# Reading a minibinder's interface with a bacterial phosphohydrolase

Target, a bacterial phosphohydrolase: MALSLDDIRQLFETYGSLSYSGEPVTQLEHALQSGALAQDEGVSDELISAAFLHDLGHLLNRQGETPTQRGVDDLHQYYALPFLRPVLPDSVLEPIRMHVDAKRYLCATDETYFGRLSQDSVRSLALQGGIFSDEQAREFADQPYAADAVKLRRWDDRAKVANQPTPGLDHFMDIVGRVMLRPQ

Starting minibinder, 91 residues: MSFLEVHFAIAKLVQDGEENPGDPEEDEFLEELYDSFLLAMVLISEGEMSEEELEELAEEKRRIAAGYDPEIKEVAEDFVEFLRAFYKDQQ

A model of the two together, with the target as the first chain:
């Protein structure tokens, strides 16, 4: 029941040319830019993989007006996890699961962060439960992968640059292959 | 059937309805089936869906699909069969 490397590649080949949230990049370009930002920061292969894969759930969940506008956006961080959990470690999957809450956290803890959000990110924030209270922010920060999720969220916010050169799909697929669990 | 095979079968019918709108009730059912498929996977993997809840979902989708075109009935059966297999695998 797990997604293989070939399945992940097929999802990007099938849906990767779709527009990303009204931004000047495709779904594939957003994934590549996120992975490249992580790699440029010198983080682990696990966290690079998390950045590259973090929106894989959007490729499963159709990005039509109806699901997005009814609040289904809040679930994209979850949709791929059942099929990745058998083959990828928590150090990859937990930052992905948490990166939407990381937005809520950053809005509560970084005074300038909310003003830098795109319009789509502001809309989705309200649907996702809004800015964290101080207690919610503390609870988030106490989780083992919270710092990684915050880094991932910041890369996610930046990975929206038209015509940005990056390594290609094969580059990040090789990194994912190195961090897959064995034996499978 | 693999996850992607069921996923692409449902997605194809949803796309067909968008390009050539037919019966609105059938189109709405396909959208709901698609959304239910993804959500049920998450709930099963997190231990948040019991076998009884899975069978209630399965019967509901089968019952509604029985009134629709044969291809919609077939994909609803594929949905049910995959969910049951996935639930068993997660035990």
């Amino acid at each position: 029941m797990a997604l293989s490397l070939d399945d992940i590649r097929q999802l990007f080949e099938t849906y990767g040319s779709l527009s990303y949230s009204g931004e000047p990049v495709t779904q594939l370009e957003h994934a590549l830019q996120s992975g490249a930002l992580a790699q440029d920061e010198g983080v682990s292969d696990e966290l690079i993989s998390a950045a590259f894969l973090h929106d894989l759930g959007h490729l499963l969940n159709r990005q039509g007006e109806t699901p997005t506008q009814r609040g289904v956006d809040d679930l994209h961080q979850y949709y791929a996890l059942p099929f990745l959990r058998p083959v990828l470690p928590d150090s990859v999957l937990e930052p992905i699961r948490m990166h939407v809450d990381a937005k809520r956290y950053l809005c509560a803890t970084d005074e300038t962060y909310f003003g830098r959000l795109s319009q789509d990110s502001v809309r989705s924030l309200a649907l996702q439960g809004g800015i964290f209270s101080d207690e919610q922010a503390r609870e988030f920060a106490d989780q083992p992968y919270a710092a990684d999720a915050v880094k991932l969220r910041r890369w996610d916010d930046r990975a929206k640059v038209a015509n940005q050169p990056t390594p290609g799909l094969d580059h990040f697929m090789d990194i994912v292959g190195r961090v897959m669990l064995r034996p499978q | 059937m693999s996850f992607l095979e069921v996923h692409f079968a449902i997605a194809k019918l949803v796309q067909d309805g968008e390009e050539n709108p037919g019966d609105p009730e059938e189109d709405e059912f396909l959208e709901e089936l698609y959304d239910s498929f993804l959500l049920a996977m998450v709930l099963i993997s997190e231990g948040e869906m019991s076998e009884e809840e899975l069978e209630e979902l399965a019967e509901e989708k089968r019952r509604i699909a029985a009134g629709y075109d044969p291809e919609i009935k077939e994909v609803a059966e594929d949905f049910v069969e995959f969910l049951r297999a996935f639930y068993k695998d997660q035990q």

The target site is largely helical. It offers hydrophobic side chains, including Met1, Leu11, Leu60, Tyr79, Pro82 and Phe83, along with the positive charges of Arg62 and Arg85. The binder meets it with helices 1, 2 and 4.

All structures here, and all effects on binding, are computed rather than measured. Each variant is built on and compared with the baseline, the best design so far.

## Leu4Gln + Glu31Asp

Leu4Gln + Glu31Asp leaves the binder's predicted hold on the target much looser. In the baseline, binder Leu4 rests against target Leu3, Asp7 and Leu11, while binder Glu31 forms a salt bridge with target Arg62. The variant cannot be placed reliably, but a polar amide plausibly suits those leucines poorly, and the shorter aspartate may struggle to reach the arginine.

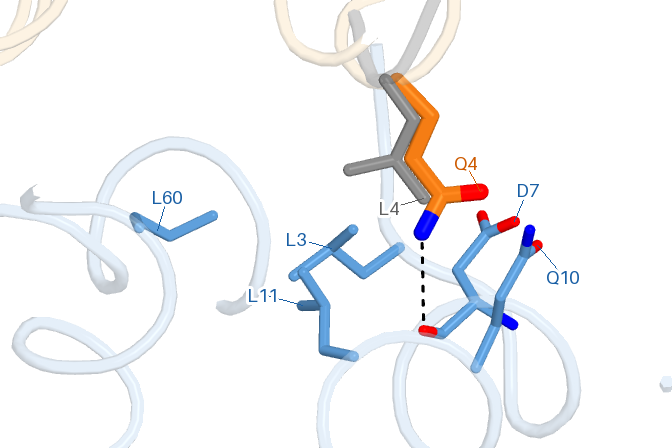
Leu4Gln, with the old side chain in gray, the new one in orange, and target Leu3, Asp7, Gln10, Leu11 and Leu60 in blue. Only one of the repeated predictions is pictured each time, with dashes for its possible hydrogen bonds; the text goes by what most predictions agree on, which may be fewer bonds.

## Glu18Asp + Ser45Ala

With Glu18Asp + Ser45Ala, predicted binding goes down. Binder Glu18 also pairs with target Arg62, and binder Ser45 lies against target Pro82. Both mutations trim a side chain, which could weaken either contact, though there is no dependable model of the new complex to check.

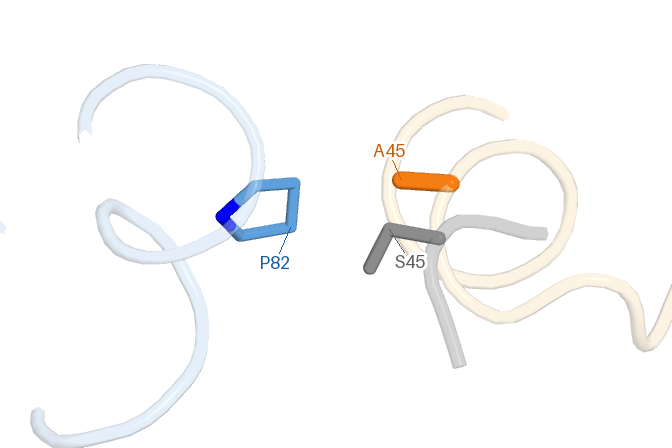
Binder Ser45Ala beside target Pro82.

## Met41Tyr + Phe86Leu

Modelled engagement of the target by the Met41Tyr + Phe86Leu variant wanes sharply. Binder Met41, on helix 2, contacts target Phe83, and binder Phe86, on helix 4, covers target Met1 and Pro82. Where the replacements sit is uncertain. A rigid tyrosine may fit worse than flexible methionine, or leucine may cover too little of the surface the ring occupied.

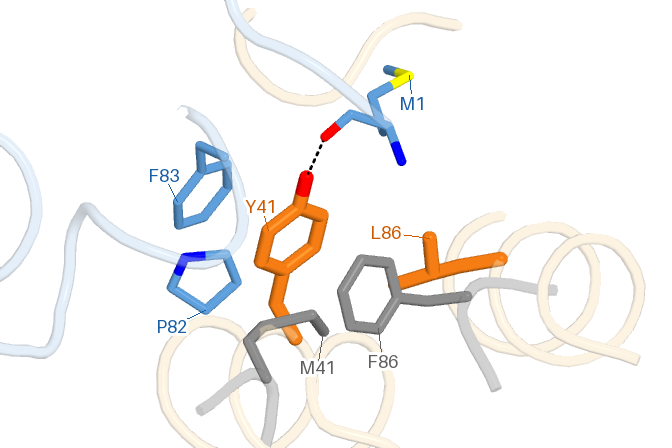
Binder Met41Tyr and Phe86Leu with target Met1, Pro82 and Phe83.

## Phe86Leu + Asp89Trp

Binding after Phe86Leu + Asp89Trp is predicted to be much weaker. Both original residues touch target Met1, and the variant has no trustworthy bound arrangement. Adding a large aromatic one helical turn away does not appear to replace binder Phe86, although the tryptophan could be causing trouble of its own.

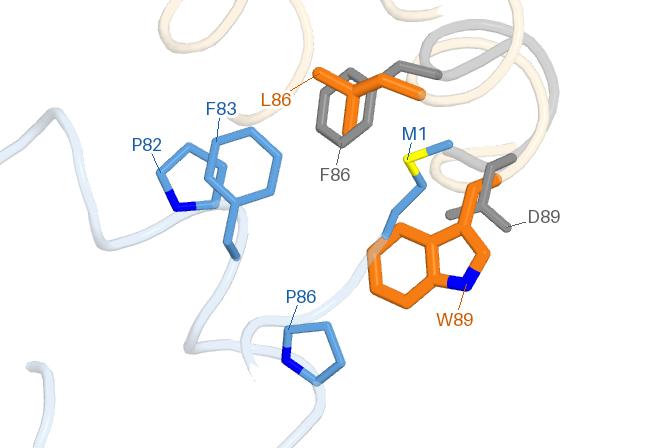
Binder Phe86Leu and Asp89Trp with target Met1, Pro82, Phe83 and Pro86.

## Glu18Leu + Leu38Ile

In the Glu18Leu + Leu38Ile variant, computed recognition of the target is far poorer than in the baseline. The new contacts are unresolved, but leucine cannot keep the salt bridge to target Arg62. Binder Leu38 normally nestles against target Leu60 and Tyr79, and isoleucine, which branches closer to the backbone, may be the wrong shape there.

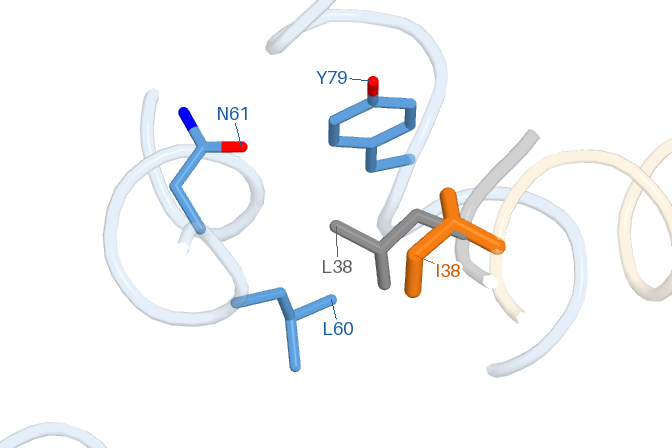
Binder Leu38Ile near target Leu60, Asn61 and Tyr79.

## Glu18Asp + Leu38Phe

Introducing Glu18Asp + Leu38Phe greatly lowers the binder's predicted affinity and leaves its placement in doubt. The loss is larger than when Glu18Asp accompanies Ser45Ala. That hints that phenylalanine is too bulky for the space beside target Leu60 and Tyr79, though neither mutation is tested alone.

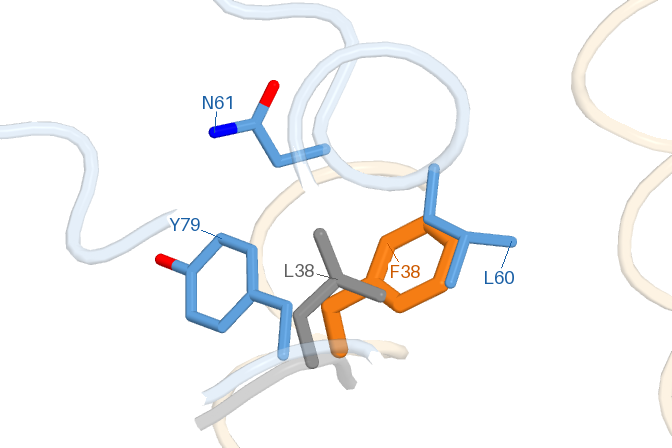
Binder Leu38Phe near target Leu60, Asn61 and Tyr79.

## Lys73Arg + Asp89Glu

Lys73Arg + Asp89Glu leaves the modelled hold on the target about as it was. Both mutations preserve charge. Binder position 73 makes no lasting target contact with either side chain, and Glu89 leans on target Met1 as the aspartate did. Elsewhere, binder Phe82 gains contact with target Phe83, while binder Glu31 loses its salt bridge. The starting design remains the baseline.

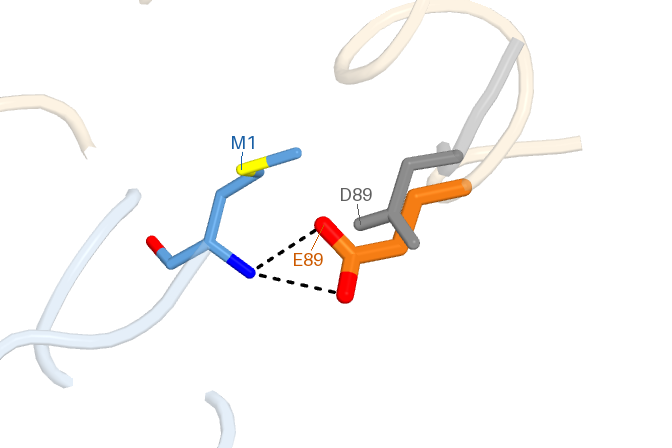
Binder Asp89Glu beside target Met1.

## Phe3Tyr + Leu38Asn

With Phe3Tyr + Leu38Asn, expected binding goes down steeply. Binder Phe3 lies against target Leu60 and Phe83, and binder Leu38 shares that same leucine. No convincing bound structure emerges, but both mutations bring polar groups to a greasy patch, where shedding water without gaining a hydrogen bond would be costly.

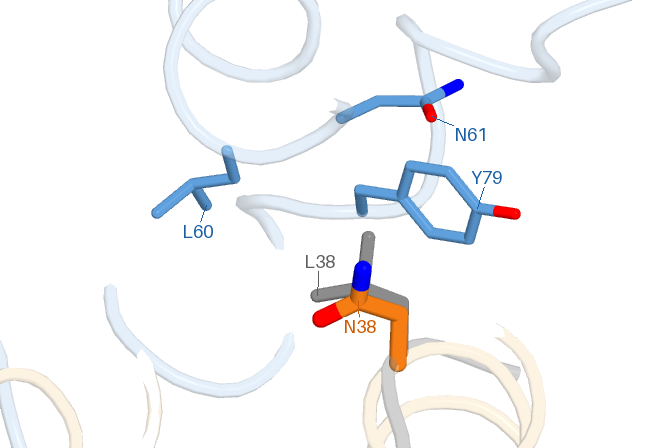
Binder Leu38Asn near target Leu60, Asn61 and Tyr79.

## His7Trp + Tyr34Trp

Predicted engagement by the His7Trp + Tyr34Trp variant wanes. In the baseline, binder His7 hydrogen-bonds to target Tyr15 and touches Leu60. Binder Tyr34 hydrogen-bonds to the backbone of target Leu60 and rests on Arg62. The tryptophans may crowd this shared stretch of surface, although their positions are too uncertain to confirm it.

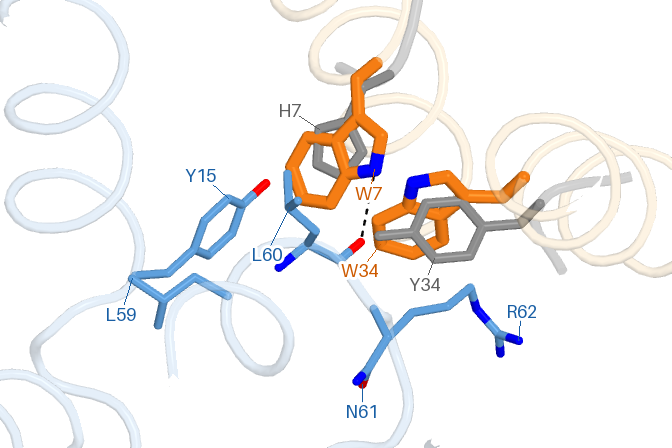
Binder His7Trp and Tyr34Trp with target Tyr15, Leu59, Leu60, Asn61 and Arg62.

## Tyr34Phe + Glu46Gln

Binding after Tyr34Phe + Glu46Gln is predicted to be much stronger, and both mutations carry forward into a new baseline. Lacking a hydroxyl, binder Phe34 gives up the hydrogen bond to target Leu60 and settles against Asn61 and Arg62. Binder Gln46 loses the glutamate's salt bridge to target Arg85 and finds no regular partner.

Other contacts shift too. Binder Phe8 reaches target Leu11 and binder Phe82 reaches target Phe83, while the binder's His7 loses its hydrogen bond and its Glu31 loses its salt bridge. Better hydrophobic packing may outweigh polar links that barely repay the cost of displacing water. Neither mutation can take the credit alone.

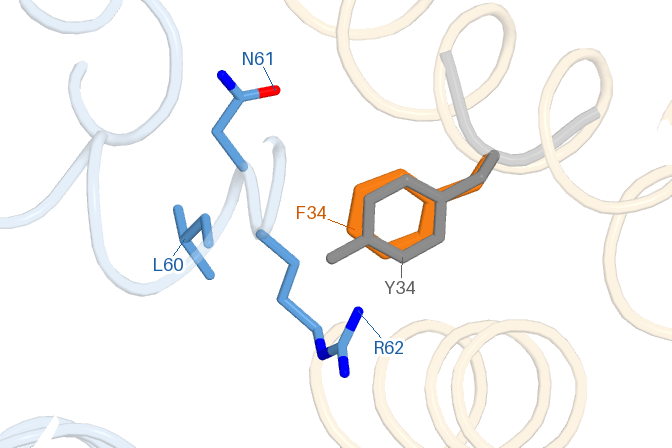
Binder Tyr34Phe with target Leu60, Asn61 and Arg62.

## Phe8Ile + Leu38Ile

In the Phe8Ile + Leu38Ile variant, modelled recognition is far poorer than in the new baseline. Before mutation, binder Phe8 spans target Gln10, Leu11 and Tyr15, and binder Leu38 meets target Leu60, Asn61 and Tyr79. The variant's contacts cannot be assigned, but since both positions stay hydrophobic, shape or reach is a likely problem.

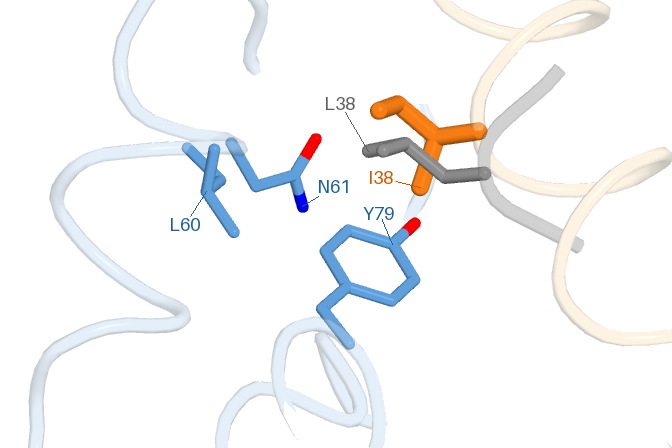
Binder Leu38Ile alongside target Leu60, Asn61 and Tyr79.

## Val42Phe + Ala85Ser

Introducing Val42Phe + Ala85Ser sharply lowers computed affinity. Binder Phe42 keeps the valine's contacts with target Tyr78 and Tyr79 and adds Leu75, while binder Ser85, like the alanine, only grazes target Met1. Binder His7 regains its bond to target Tyr15, and binder Phe8 picks up target Thr14. These contacts do not explain the loss: touching more of the target need not improve a design.

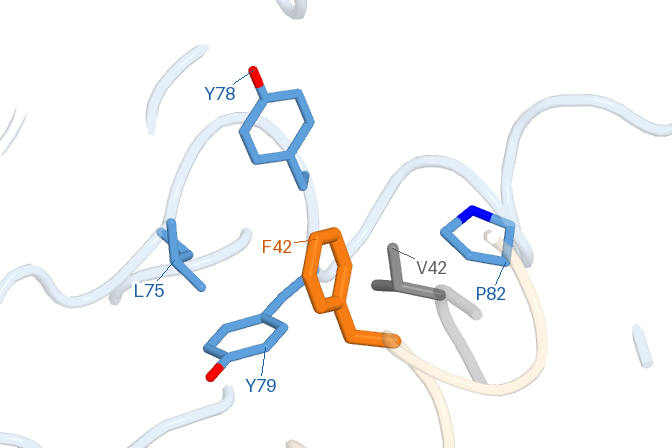
Binder Val42Phe with target Leu75, Tyr78, Tyr79 and Pro82.

## Glu18Arg + Asp35Pro

Glu18Arg + Asp35Pro leaves the predicted hold looser. Reversing the charge at binder position 18 trades the salt bridge for glancing contact with target Arg62 and Gln63. Binder Pro35 loses the aspartate's faint touch on target Asn61. Binder His7 recovers its bond to target Tyr15, but binder Phe8 slips off target Leu11. Repulsion between the arginines, or a proline disturbing helix 2, could be responsible.

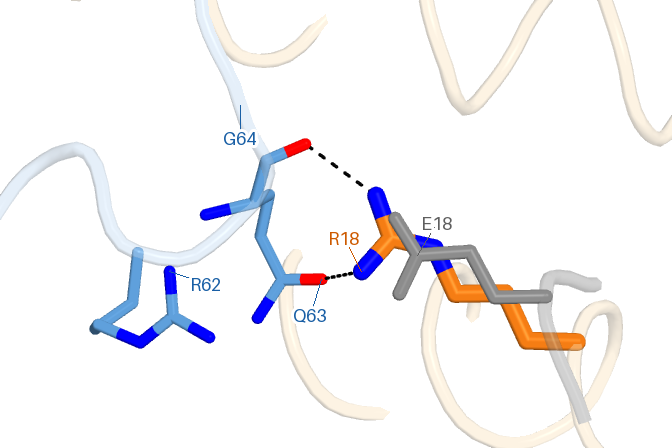
Binder Glu18Arg with target Arg62, Gln63 and Gly64.

## Phe8Trp + Ala85Val

With Phe8Trp + Ala85Val, computed binding falls a long way. Binder Trp8 meets the same target residues as the phenylalanine, Gln10, Leu11 and Tyr15, and binder Val85 makes fuller contact with target Met1 than alanine does. The contacts offer no clear cause, though the extra bulk may be hard to accommodate.

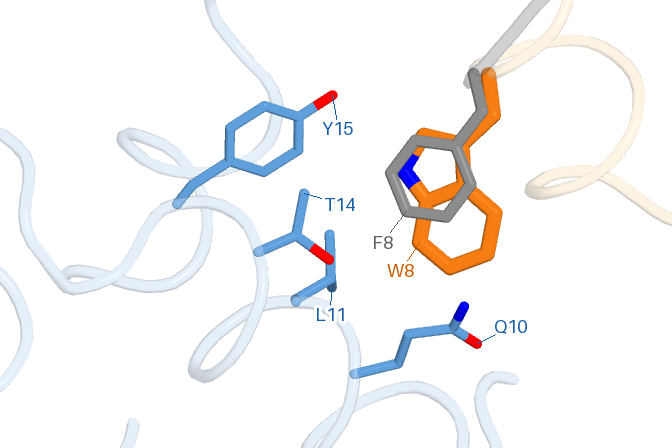
Binder Phe8Trp with target Gln10, Leu11, Thr14 and Tyr15.

## Met41Pro + Asp89Glu

Predicted engagement by the Met41Pro + Asp89Glu variant intensifies greatly, and both mutations are kept. Binder Pro41 retains the methionine's contact with target Phe83 and adds Pro82, which neighboring binder Val42 now reaches too. Binder Glu89 still rests on target Met1 and also hydrogen-bonds to its backbone.

Proline often disrupts helices, but here its compact ring may let helix 2 sit closer. Asp89Glu makes little difference alongside Lys73Arg, which points toward the proline or the combination. That earlier variant has a different baseline and lacks the hydrogen bond, however, so the credit remains open.

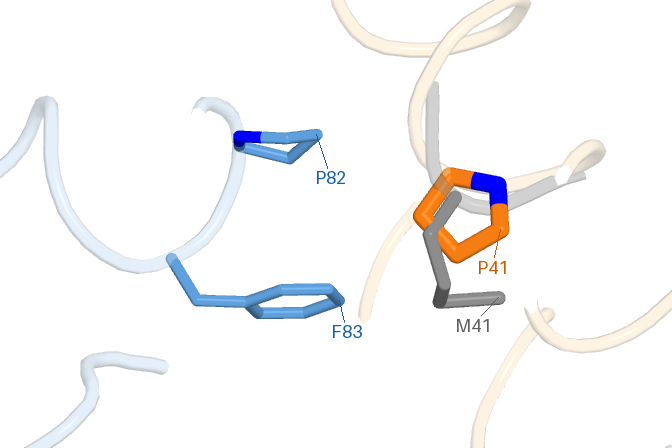
Binder Met41Pro beside target Pro82 and Phe83.

## What this target wants from a binder

The best design overall carries Tyr34Phe + Met41Pro + Glu46Gln + Asp89Glu. It is predicted to bind far better than the start, with a confidently modelled interface.

Final sequence: MSFLEVHFAIAKLVQDGEENPGDPEEDEFLEELFDSFLLAPVLISQGEMSEEELEELAEEKRRIAAGYDPEIKEVAEDFVEFLRAFYKEQQ

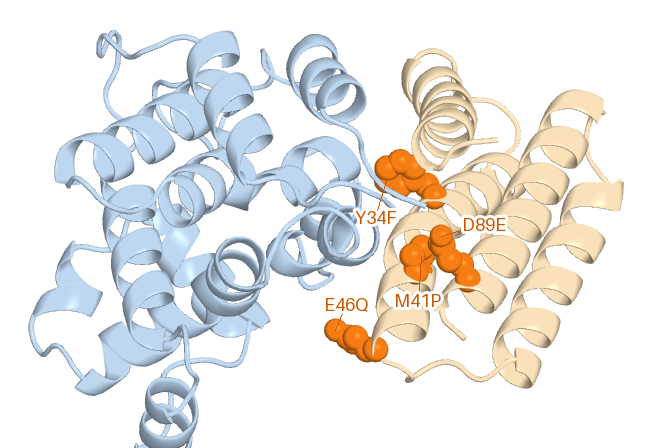
The final complex, with the target in pale blue, the binder in pale orange, and side chains that differ from the start as orange spheres.

The predictions favor closely fitted hydrophobic packing. On binder helix 1, Phe3 and His7 meet target Leu60, while Leu4 and Phe8 cover target Leu11. On helix 2, Phe34 lies against target Asn61, Arg62 and Thr66, binder Leu38 fits beside target Leu60 and Tyr79, and the binder's compact Pro41, Val42 and Ser45 gather around target Pro82. On helix 4, Phe82 and Phe86 both contact target Met1 and Phe83.

The favored polar contacts are selective. Binder Glu18 pairs with target Arg62, and binder His7 and Glu89 hydrogen-bond to the target backbone at Leu60 and Met1, respectively. The salt bridges from binder positions 31 and 46 appear dispensable.

Because the mutations come in pairs, advice about any one position is an inference. Still, the predictions argue against replacing binder Leu38, Phe8, Glu18 or Phe86, adding polarity at positions 3 and 4, or putting larger aromatics at 7, 34, 41 and 42. They favor side chains that match the shape of this surface over ones that simply add bulk.